Client: The target is a HEAT repeat-containing protein from Bacillales: MDLLLEGILSNNMNERNKAIEKIIMEKPVKLKSDLLQIALEGPTYAKLGALKSYGNIISKDEIGTILEFTKNKNWHMRLEALKCIANLMGKDSLKILKPFLEDKAYGVRSEVELIISNFKK

The starting design is a 69-residue minibinder: GPEDRTEAQARAAILELMRRFRRRGGEAAERYVDFARQDLEDVLTFNGDPRPNLIFALDQAALNARALD

The two are predicted to dock like this:
């Protein structure tokens, strides 16, 4: 198993964070499928880091692969997907983001409001 | 590690971080209290194993505590 994937799957927060940082820096596109699989089916504590890593190494035309995460039961996963969409699409993400101002989770509503506010700068 | 904590221990650690956020004060800390409260509520409504969900919630609260440094 790739050492970066071992880090993503670690039950230690610091090891997961180190792996995420390296993936964002190195952009190992060969790991895309494995990261997506971990975000879908991995341990609960590893899913968010896998999604964040995946979203930082995909391109704009791959946004379709993360849209289902905007419907995830876990509000942290929904928000991470929305952040990825906003990062890749910029202002073009507004019509995707706006419904989440009414998300059931305070954290999603609060952070989406902040993201949309930053587009107006 | 996180697998060593019982459900009760994880919940208590989250509540202690929430108390620290309240004492710190400020907009970010108040948001972090509300994030942790949401996570605790979601654990009660989840159909899955609550311990991994609580360990996840604790990790998120700890990251937020670090961000206040």
């Amino acid at each position: 198993m790739d050492l970066l994937l071992e880090g993503i799957l670690s039950n230690n927060m610091n090891e997961r964070n180190k792996a995420i940082e390296k993936i964002i820096m190195e952009k190992p596109v060969k790991l895309k499928s494995d990261l997506l699989q971990i975000a879908l089916e991995g341990p609960t504590y590893a899913k968010l880091g896998a999604l964040k890593s995946y979203g930082n190494i995909i391109s704009k035309d791959e946004i379709g692969t993360i849209l289902e995460f905007t419907k995830n039961k876990n509000w942290h996963m929904r928000l991470e997907a929305l952040k990825c969409i906003a990062n890749l699409m910029g202002k073009d993400s507004l019509k995707i983001l706006k419904p989440f101002l009414e998300d059931k989770a305070y954290g999603v509503r609060s952070e989406v409001e902040l993201i949309i506010s930053n587009f107006k700068k | 590690g996180p697998e060593d904590r019982t459900e009760a221990q994880a919940r208590a650690a989250i509540l202690e971080l929430m108390r620290r956020f309240r004492r710190r004060g400020g907009e970010a800390a108040e948001r972090y209290v509300d994030f942790a409260r949401q996570d605790l509520e979601d654990v009660l409504t989840f159909n899955g194993d609550p311990r991994p969900n609580l360990i996840f919630a604790l990790d998120q609260a700890a990251l937020n505590a670090r961000a206040l440094d």

How does it sit?

Consultant: Every structure and outcome here is computed, and nothing is measured. On binder helix 2, Phe35 lies against target Trp75, Tyr106, Gly107 and Glu111, with binder Asp34 and Gln38 alongside. Binder Arg31 pairs with target Glu111 and hydrogen-bonds to Ser110, while binder Asp39 hydrogen-bonds to target Trp75 and His76. On binder helix 3, Phe56 meets target Leu48 and shares target His76 with binder Gln60. Binder Asp59 and Leu63 rest against target Met13, and Asp59 forms a salt bridge with target Arg16.

Client: How would you classify F35N: affinity-enhancing, affinity-reducing or neutral?

Consultant: Neutral, by prediction, so the starting design stays. Asn35 keeps target Trp75 and hydrogen-bonds to the Gly107 backbone, but gives up the ring's contacts with Tyr106 and Glu111. Binder Arg31 trades target Ser110 for Tyr106, and binder Pro52 and Asn53 reach target Tyr45 and Thr44. Gains and losses may cancel.

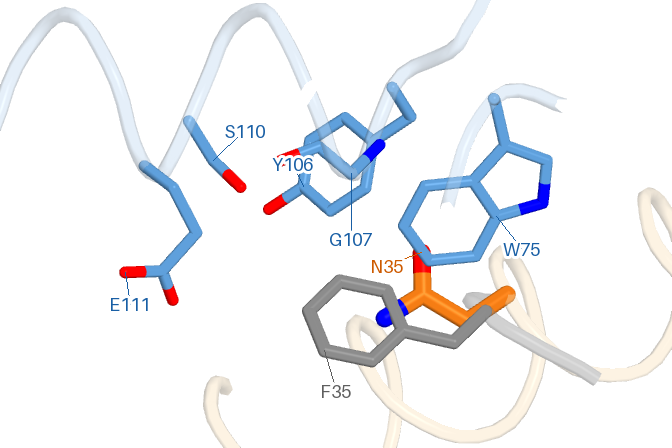
F35N, with the old side chain gray, the new one orange, and target residues including Trp75, Tyr106 and Gly107 blue. Here and below, any dashes link polar atoms that lie close in one sampled model; some don't hold up in repeat predictions, and the text doesn't count them.

Client: Does D59E bind worse than the best design so far?

Consultant: No, it is predicted to be far better, and it is carried forward. Glu59 keeps the contact with target Met13 and the salt bridge to Arg16. Binder Glu3 gains a hydrogen bond to target Asn12, while binder Leu63 leaves Met13. With the same partners at position 59, the extra methylene may simply allow a better charge-pairing geometry.

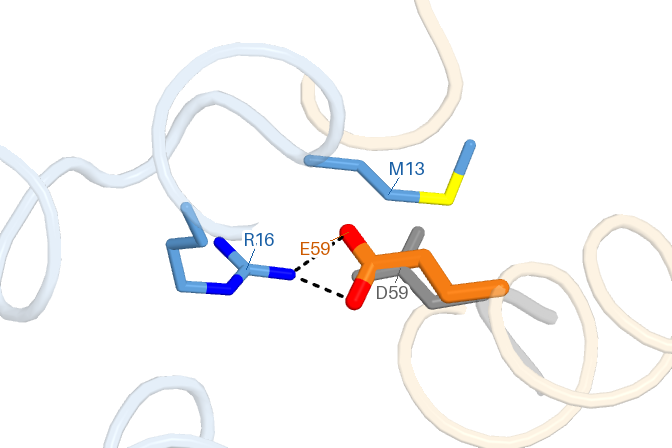
D59E beside target Met13 and Arg16.

Client: Briefly, what does F35H/F56I do to binding?

Consultant: It greatly impairs predicted binding. His35 hydrogen-bonds to target Ser110 but leaves Gly107, and Ile56 keeps target His76 but loses Leu48. Despite some new contacts elsewhere, binder Glu3, Gln38 and Arg66 lose target Asn12, Trp75 and Asn14, respectively. The phenyl rings probably fit better, though this step cannot separate the mutations.

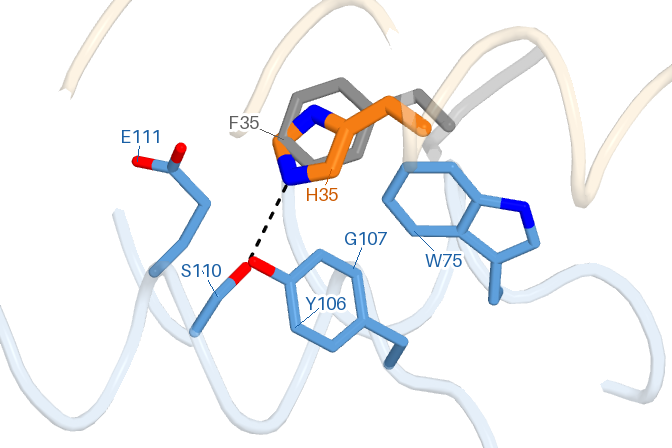
F35H among target Trp75, Tyr106, Gly107, Ser110 and Glu111.

Client: Does E59K/Q60N enhance affinity, reduce it or leave it alone?

Consultant: It sharply reduces predicted affinity, and the binder has no reliable placement. Lys59 puts a positive charge where glutamate pairs with target Arg16, and Asn60 shortens the side chain that meets target His76. Either could be responsible.

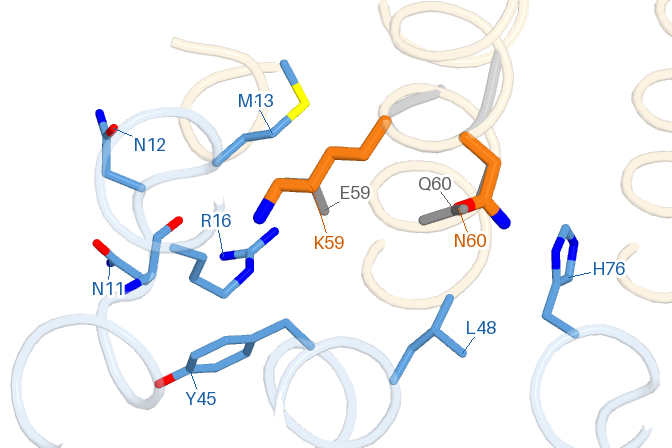
E59K/Q60N laid onto the earlier design's pose, near target Met13, Arg16, Leu48 and His76.

Client: Is E3K/Q60S worse than the best design so far?

Consultant: Yes, far worse in the prediction, with no dependable bound arrangement. The mutations replace the glutamate that hydrogen-bonds to target Asn12 and shrink the side chain against target His76. Charge reversal and lost reach are both plausible causes.

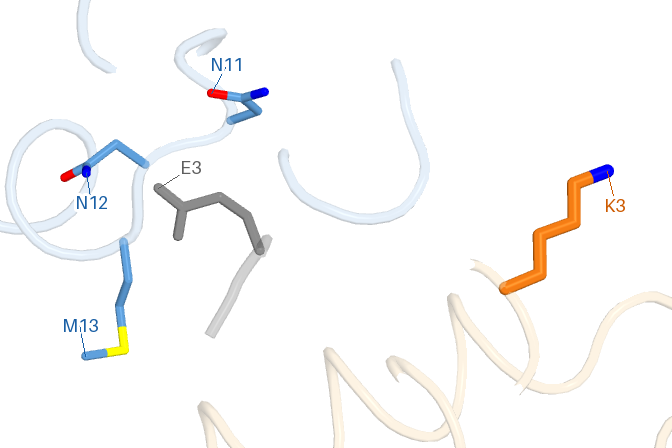
E3K laid onto the earlier design's pose, beside target Asn11, Asn12 and Met13.

Client: In short, how does E59D/R66T affect binding?

Consultant: It is expected to impair it severely. Asp59 still meets target Met13 and Arg16, but Thr66 loses arginine's hydrogen bond to target Asn14. Undoing the favorable D59E probably matters, so the cost of R66T alone is unknown.

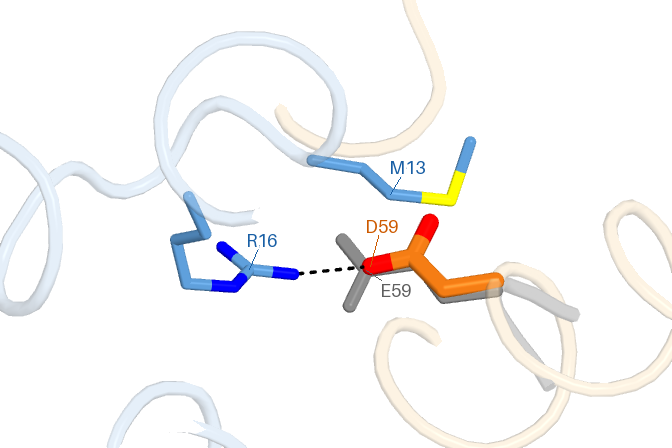
E59D next to target Met13 and Arg16.

Client: Which class does D39E/E59S fall into?

Consultant: Strongly affinity-reducing, as modelled, and its position on the target is uncertain. Ser59 cannot form the salt bridge to target Arg16. Glu39 keeps its charge but may be too long for aspartate's hydrogen bonds to target Trp75 and His76. Neither mutation can be singled out.

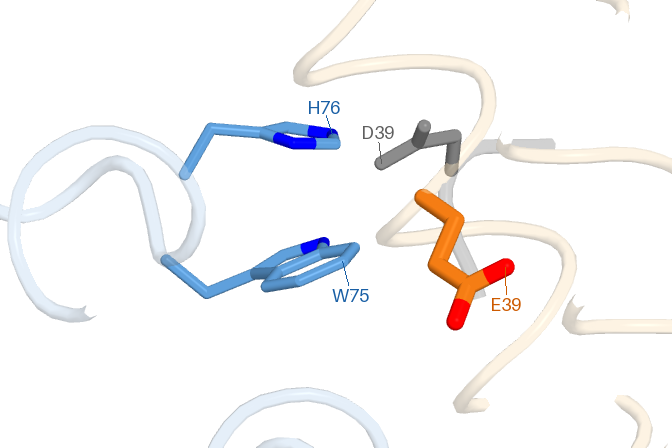
D39E with target Trp75 and His76.

Client: Is N47D a weaker binder than the best design so far?

Consultant: Yes, it is predicted to be weaker. This binder loop position makes no lasting contact with the target as either asparagine or aspartate, so the contacts do not explain the result.

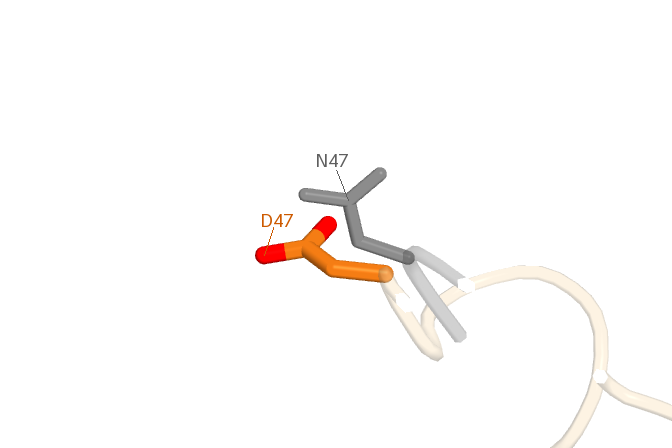
N47D, with no target residue close enough to be drawn.

Client: Briefly, Q60N alone and binding?

Consultant: It greatly impairs computed binding. Gln60 lies against target His76, whereas with Asn60 no trustworthy pose emerges. The amide is the same, which suggests that reach matters here. This mutation alone could account for the E59K/Q60N result, though that does not clear Lys59.

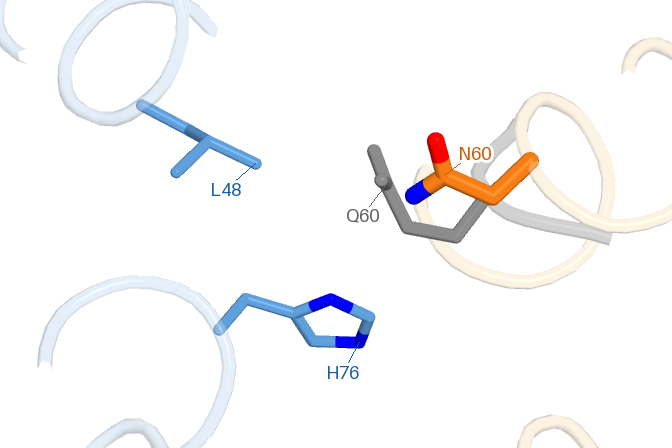
Q60N near target Leu48 and His76.

Client: Is Q38K enhancing, reducing or neutral?

Consultant: Strongly reducing, by prediction. Gln38 rests against target Trp75, and with lysine the binder finds no convincing placement. A positive charge may suit this spot less well than a neutral amide. The D59E design remains the best so far.

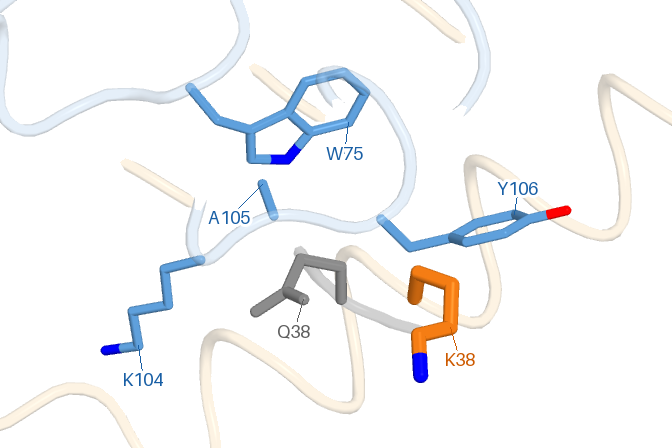
Q38K beside target Trp75, Lys104, Ala105 and Tyr106.

Client: Does N53Y/A62I bind worse than that design?

Consultant: No, it is predicted to bind far better, and both mutations are kept. Ala62 only grazes target Met13, while the larger Ile62 settles against it, a natural hydrophobic pairing. Tyr53 brushes target Thr44, Asn74, Trp75 and His76, where asparagine has no stable contact. Binder Leu63 regains Met13 and binder Pro52 meets Thr44, although binder Glu3 loses target Asn12 and binder Asp39 sits less snugly against Trp75. Better hydrophobic coverage may explain the gain, but the credit belongs to the pair.

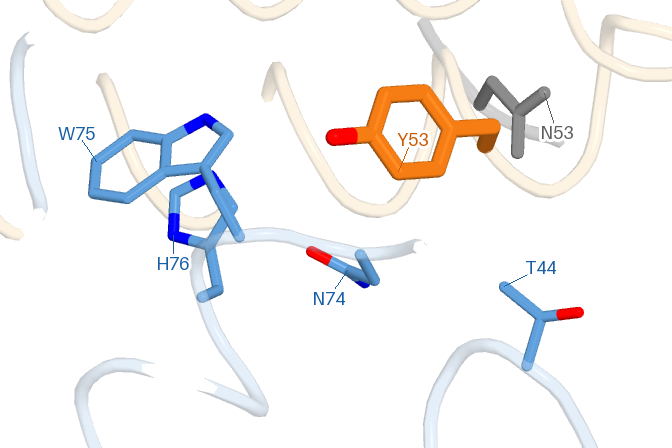
N53Y with target Thr44, Asn74, Trp75 and His76.

Client: What does D39K/F56W do?

Consultant: It badly impairs modelled binding and leaves the pose unresolved. Lys39 removes the carboxylate that hydrogen-bonds to target Trp75 and His76, and Trp56 may be too bulky for phenylalanine's place against target Leu48 and His76. Their separate effects are unknown.

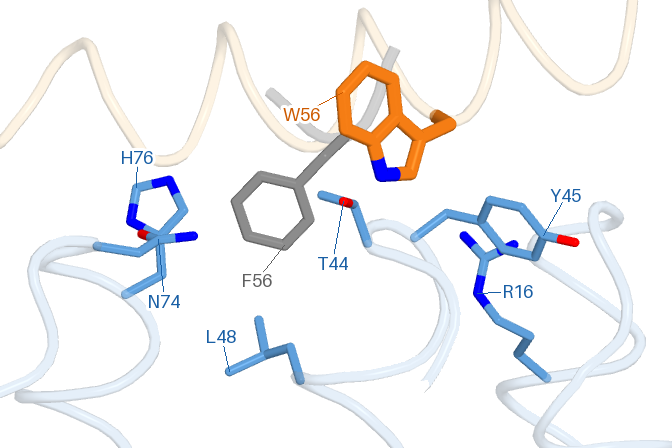
F56W among target residues including Tyr45, Leu48 and His76.

Client: How would you classify D34Q/P52D?

Consultant: Affinity-enhancing in the prediction, and it becomes the best design so far. Gln34 lies against target Tyr106 as aspartate does, while Asp52 touches target Thr44 more lightly than proline. Binder Phe56 gains target Asn74, and binder Gln38 loses a hydrogen bond to the Tyr106 backbone. These shifts do not clearly explain the gain or assign it to either mutation.

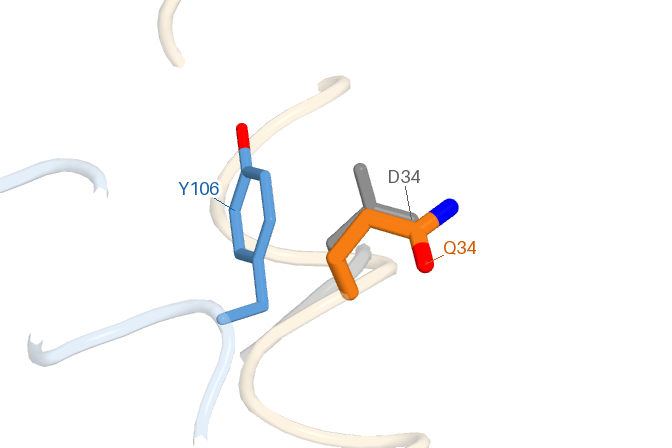
D34Q beside target Tyr106.

Client: Is F35R/F46L worse than the best design so far?

Consultant: Yes, it is computed to be far worse. Arg35 keeps target Trp75 but leaves Tyr106 and Gly107. It forms a salt bridge with target Glu111 as binder Arg31 loses its own, which suggests competition. Leu46 meets target Lys73 where phenylalanine skims Thr44, and binder Pro2 and Glu3 lose target Met13 and Asn11. Either mutation may contribute.

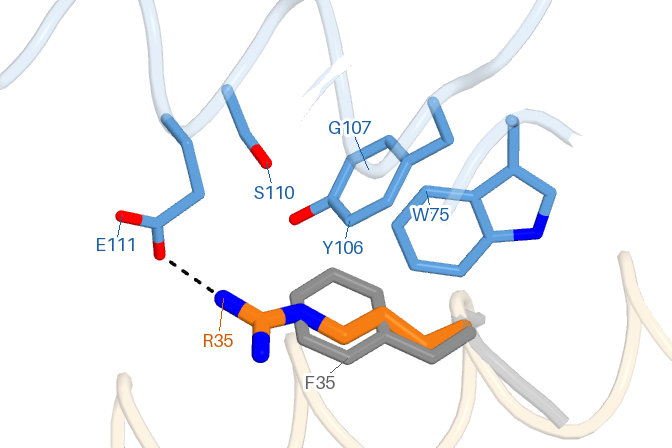
F35R among target Trp75, Tyr106, Gly107 and Glu111.

Client: Briefly, Q38F/F56S and binding?

Consultant: It heavily impairs predicted binding, with no well-defined complex. Ser56 removes the ring that covers target Leu48, Asn74 and His76, while Phe38 puts a rigid ring where glutamine meets target Trp75 and Ala105. A gap at one site, crowding at the other, or both could be the cause.

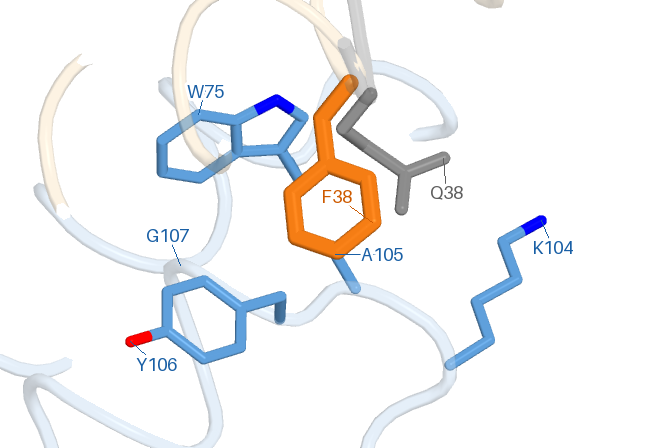
Q38F laid onto the earlier design's pose, near target Trp75, Ala105 and Tyr106.

Client: Does F35K/Q60R raise affinity, lower it or neither?

Consultant: It is expected to lower it. Lys35 keeps phenylalanine's partners and adds a salt bridge to target Glu111, and Arg60 reaches target Leu48 as well as His76. However, binder Arg31 again loses its salt bridge, and binder Pro2 and Glu3 lose target Met13 and Asn11. The new charge pair may merely displace an existing one, though Arg60 could share the blame.

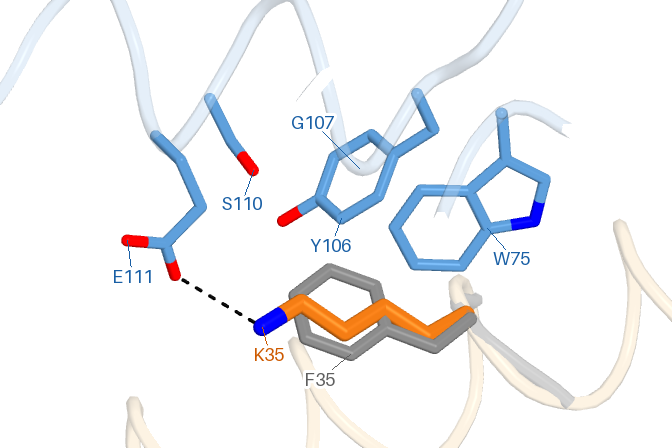
F35K with target Trp75, Tyr106, Gly107 and Glu111.

Client: Is Q34I worse than the best design so far?

Consultant: No, it is predicted to be about equivalent, so Gln34 stays. Both side chains lie against target Tyr106, and binder Gln38 loses target Trp75 at no evident cost. Position 34 seems to accept polar or hydrophobic contact with that ring.

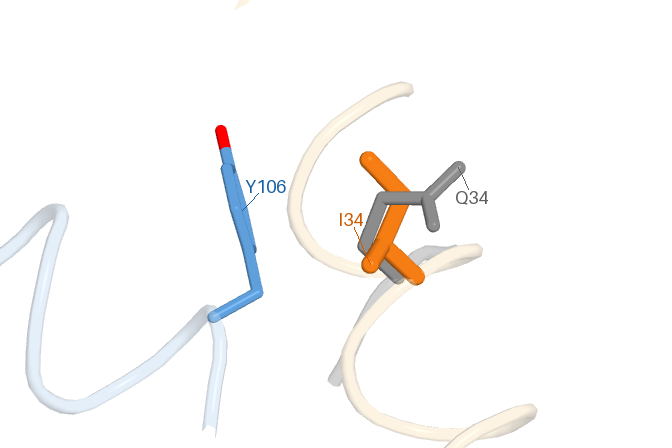
Q34I next to target Tyr106.

Client: In short, how does F56Q affect binding?

Consultant: It impairs predicted binding. Gln56 hydrogen-bonds to target Asn74 but gives up the ring's contacts with Leu48 and His76. Binder Gln38, Asp39 and Gln60 add contacts with target Tyr106, Trp75 and Leu48, respectively, while binder Pro2 leaves target Met13. The additions apparently cannot replace the aromatic surface.

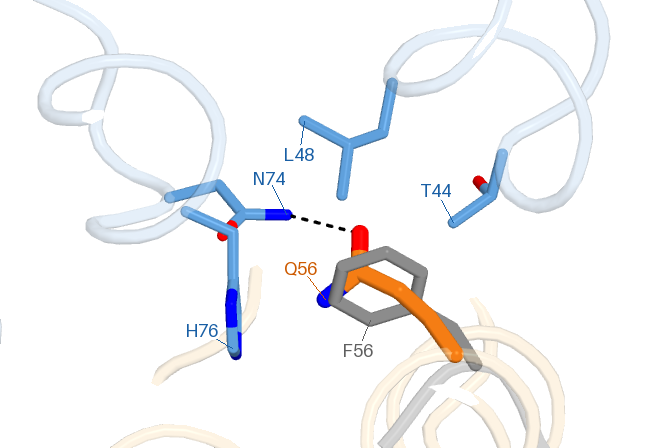
F56Q among target Thr44, Leu48, Asn74 and His76.

Client: Which design is best overall?

Consultant: The one carrying D34Q/P52D/N53Y/D59E/A62I, which ranks far above the start and has a confidently predicted interface. Its sequence is: GPEDRTEAQARAAILELMRRFRRRGGEAAERYVQFARQDLEDVLTFNGDPRDYLIFALEQAILNARALD

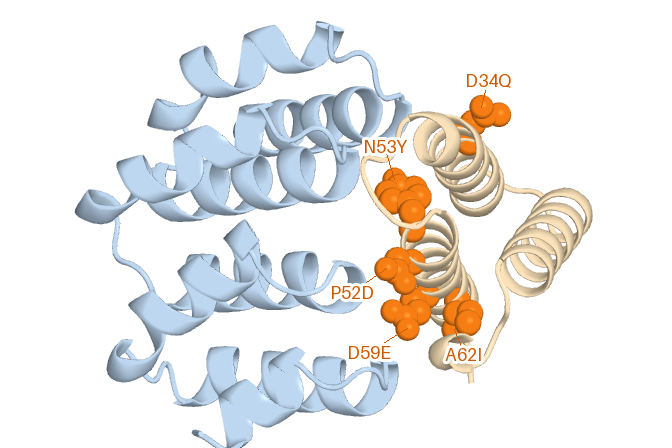
The whole final complex, with the target pale blue, the binder pale orange, and side chains that differ from the start as orange spheres.

Client: What does this target want from a binder?

Consultant: On binder helix 2, the predictions favor Phe35 against target Trp75 and Tyr106, although asparagine does about as well in the starting design. Around it, they favor binder Arg31 paired with target Glu111, a neutral Gln38, and a short, acidic Asp39 for target Trp75 and His76. Position 34 takes glutamine or isoleucine.

On helix 3, they favor a phenyl ring at 56 over target Leu48 and His76, glutamine's length at 60, and glutamate over aspartate at 59 for target Arg16. Hydrophobic binder Ile62 and Leu63 cover target Met13, and binder Arg66 hydrogen-bonds to target Asn14. Binder Tyr53 is supported only together with Ile62, and Asp52 only with Gln34.

Single mutations argue against shortening binder Gln60, lysine at 38, glutamine at 56 and aspartate at 47. Paired mutations argue, less directly, against positive charge at 35, 39 or 59, and against either shrinking or enlarging Phe56.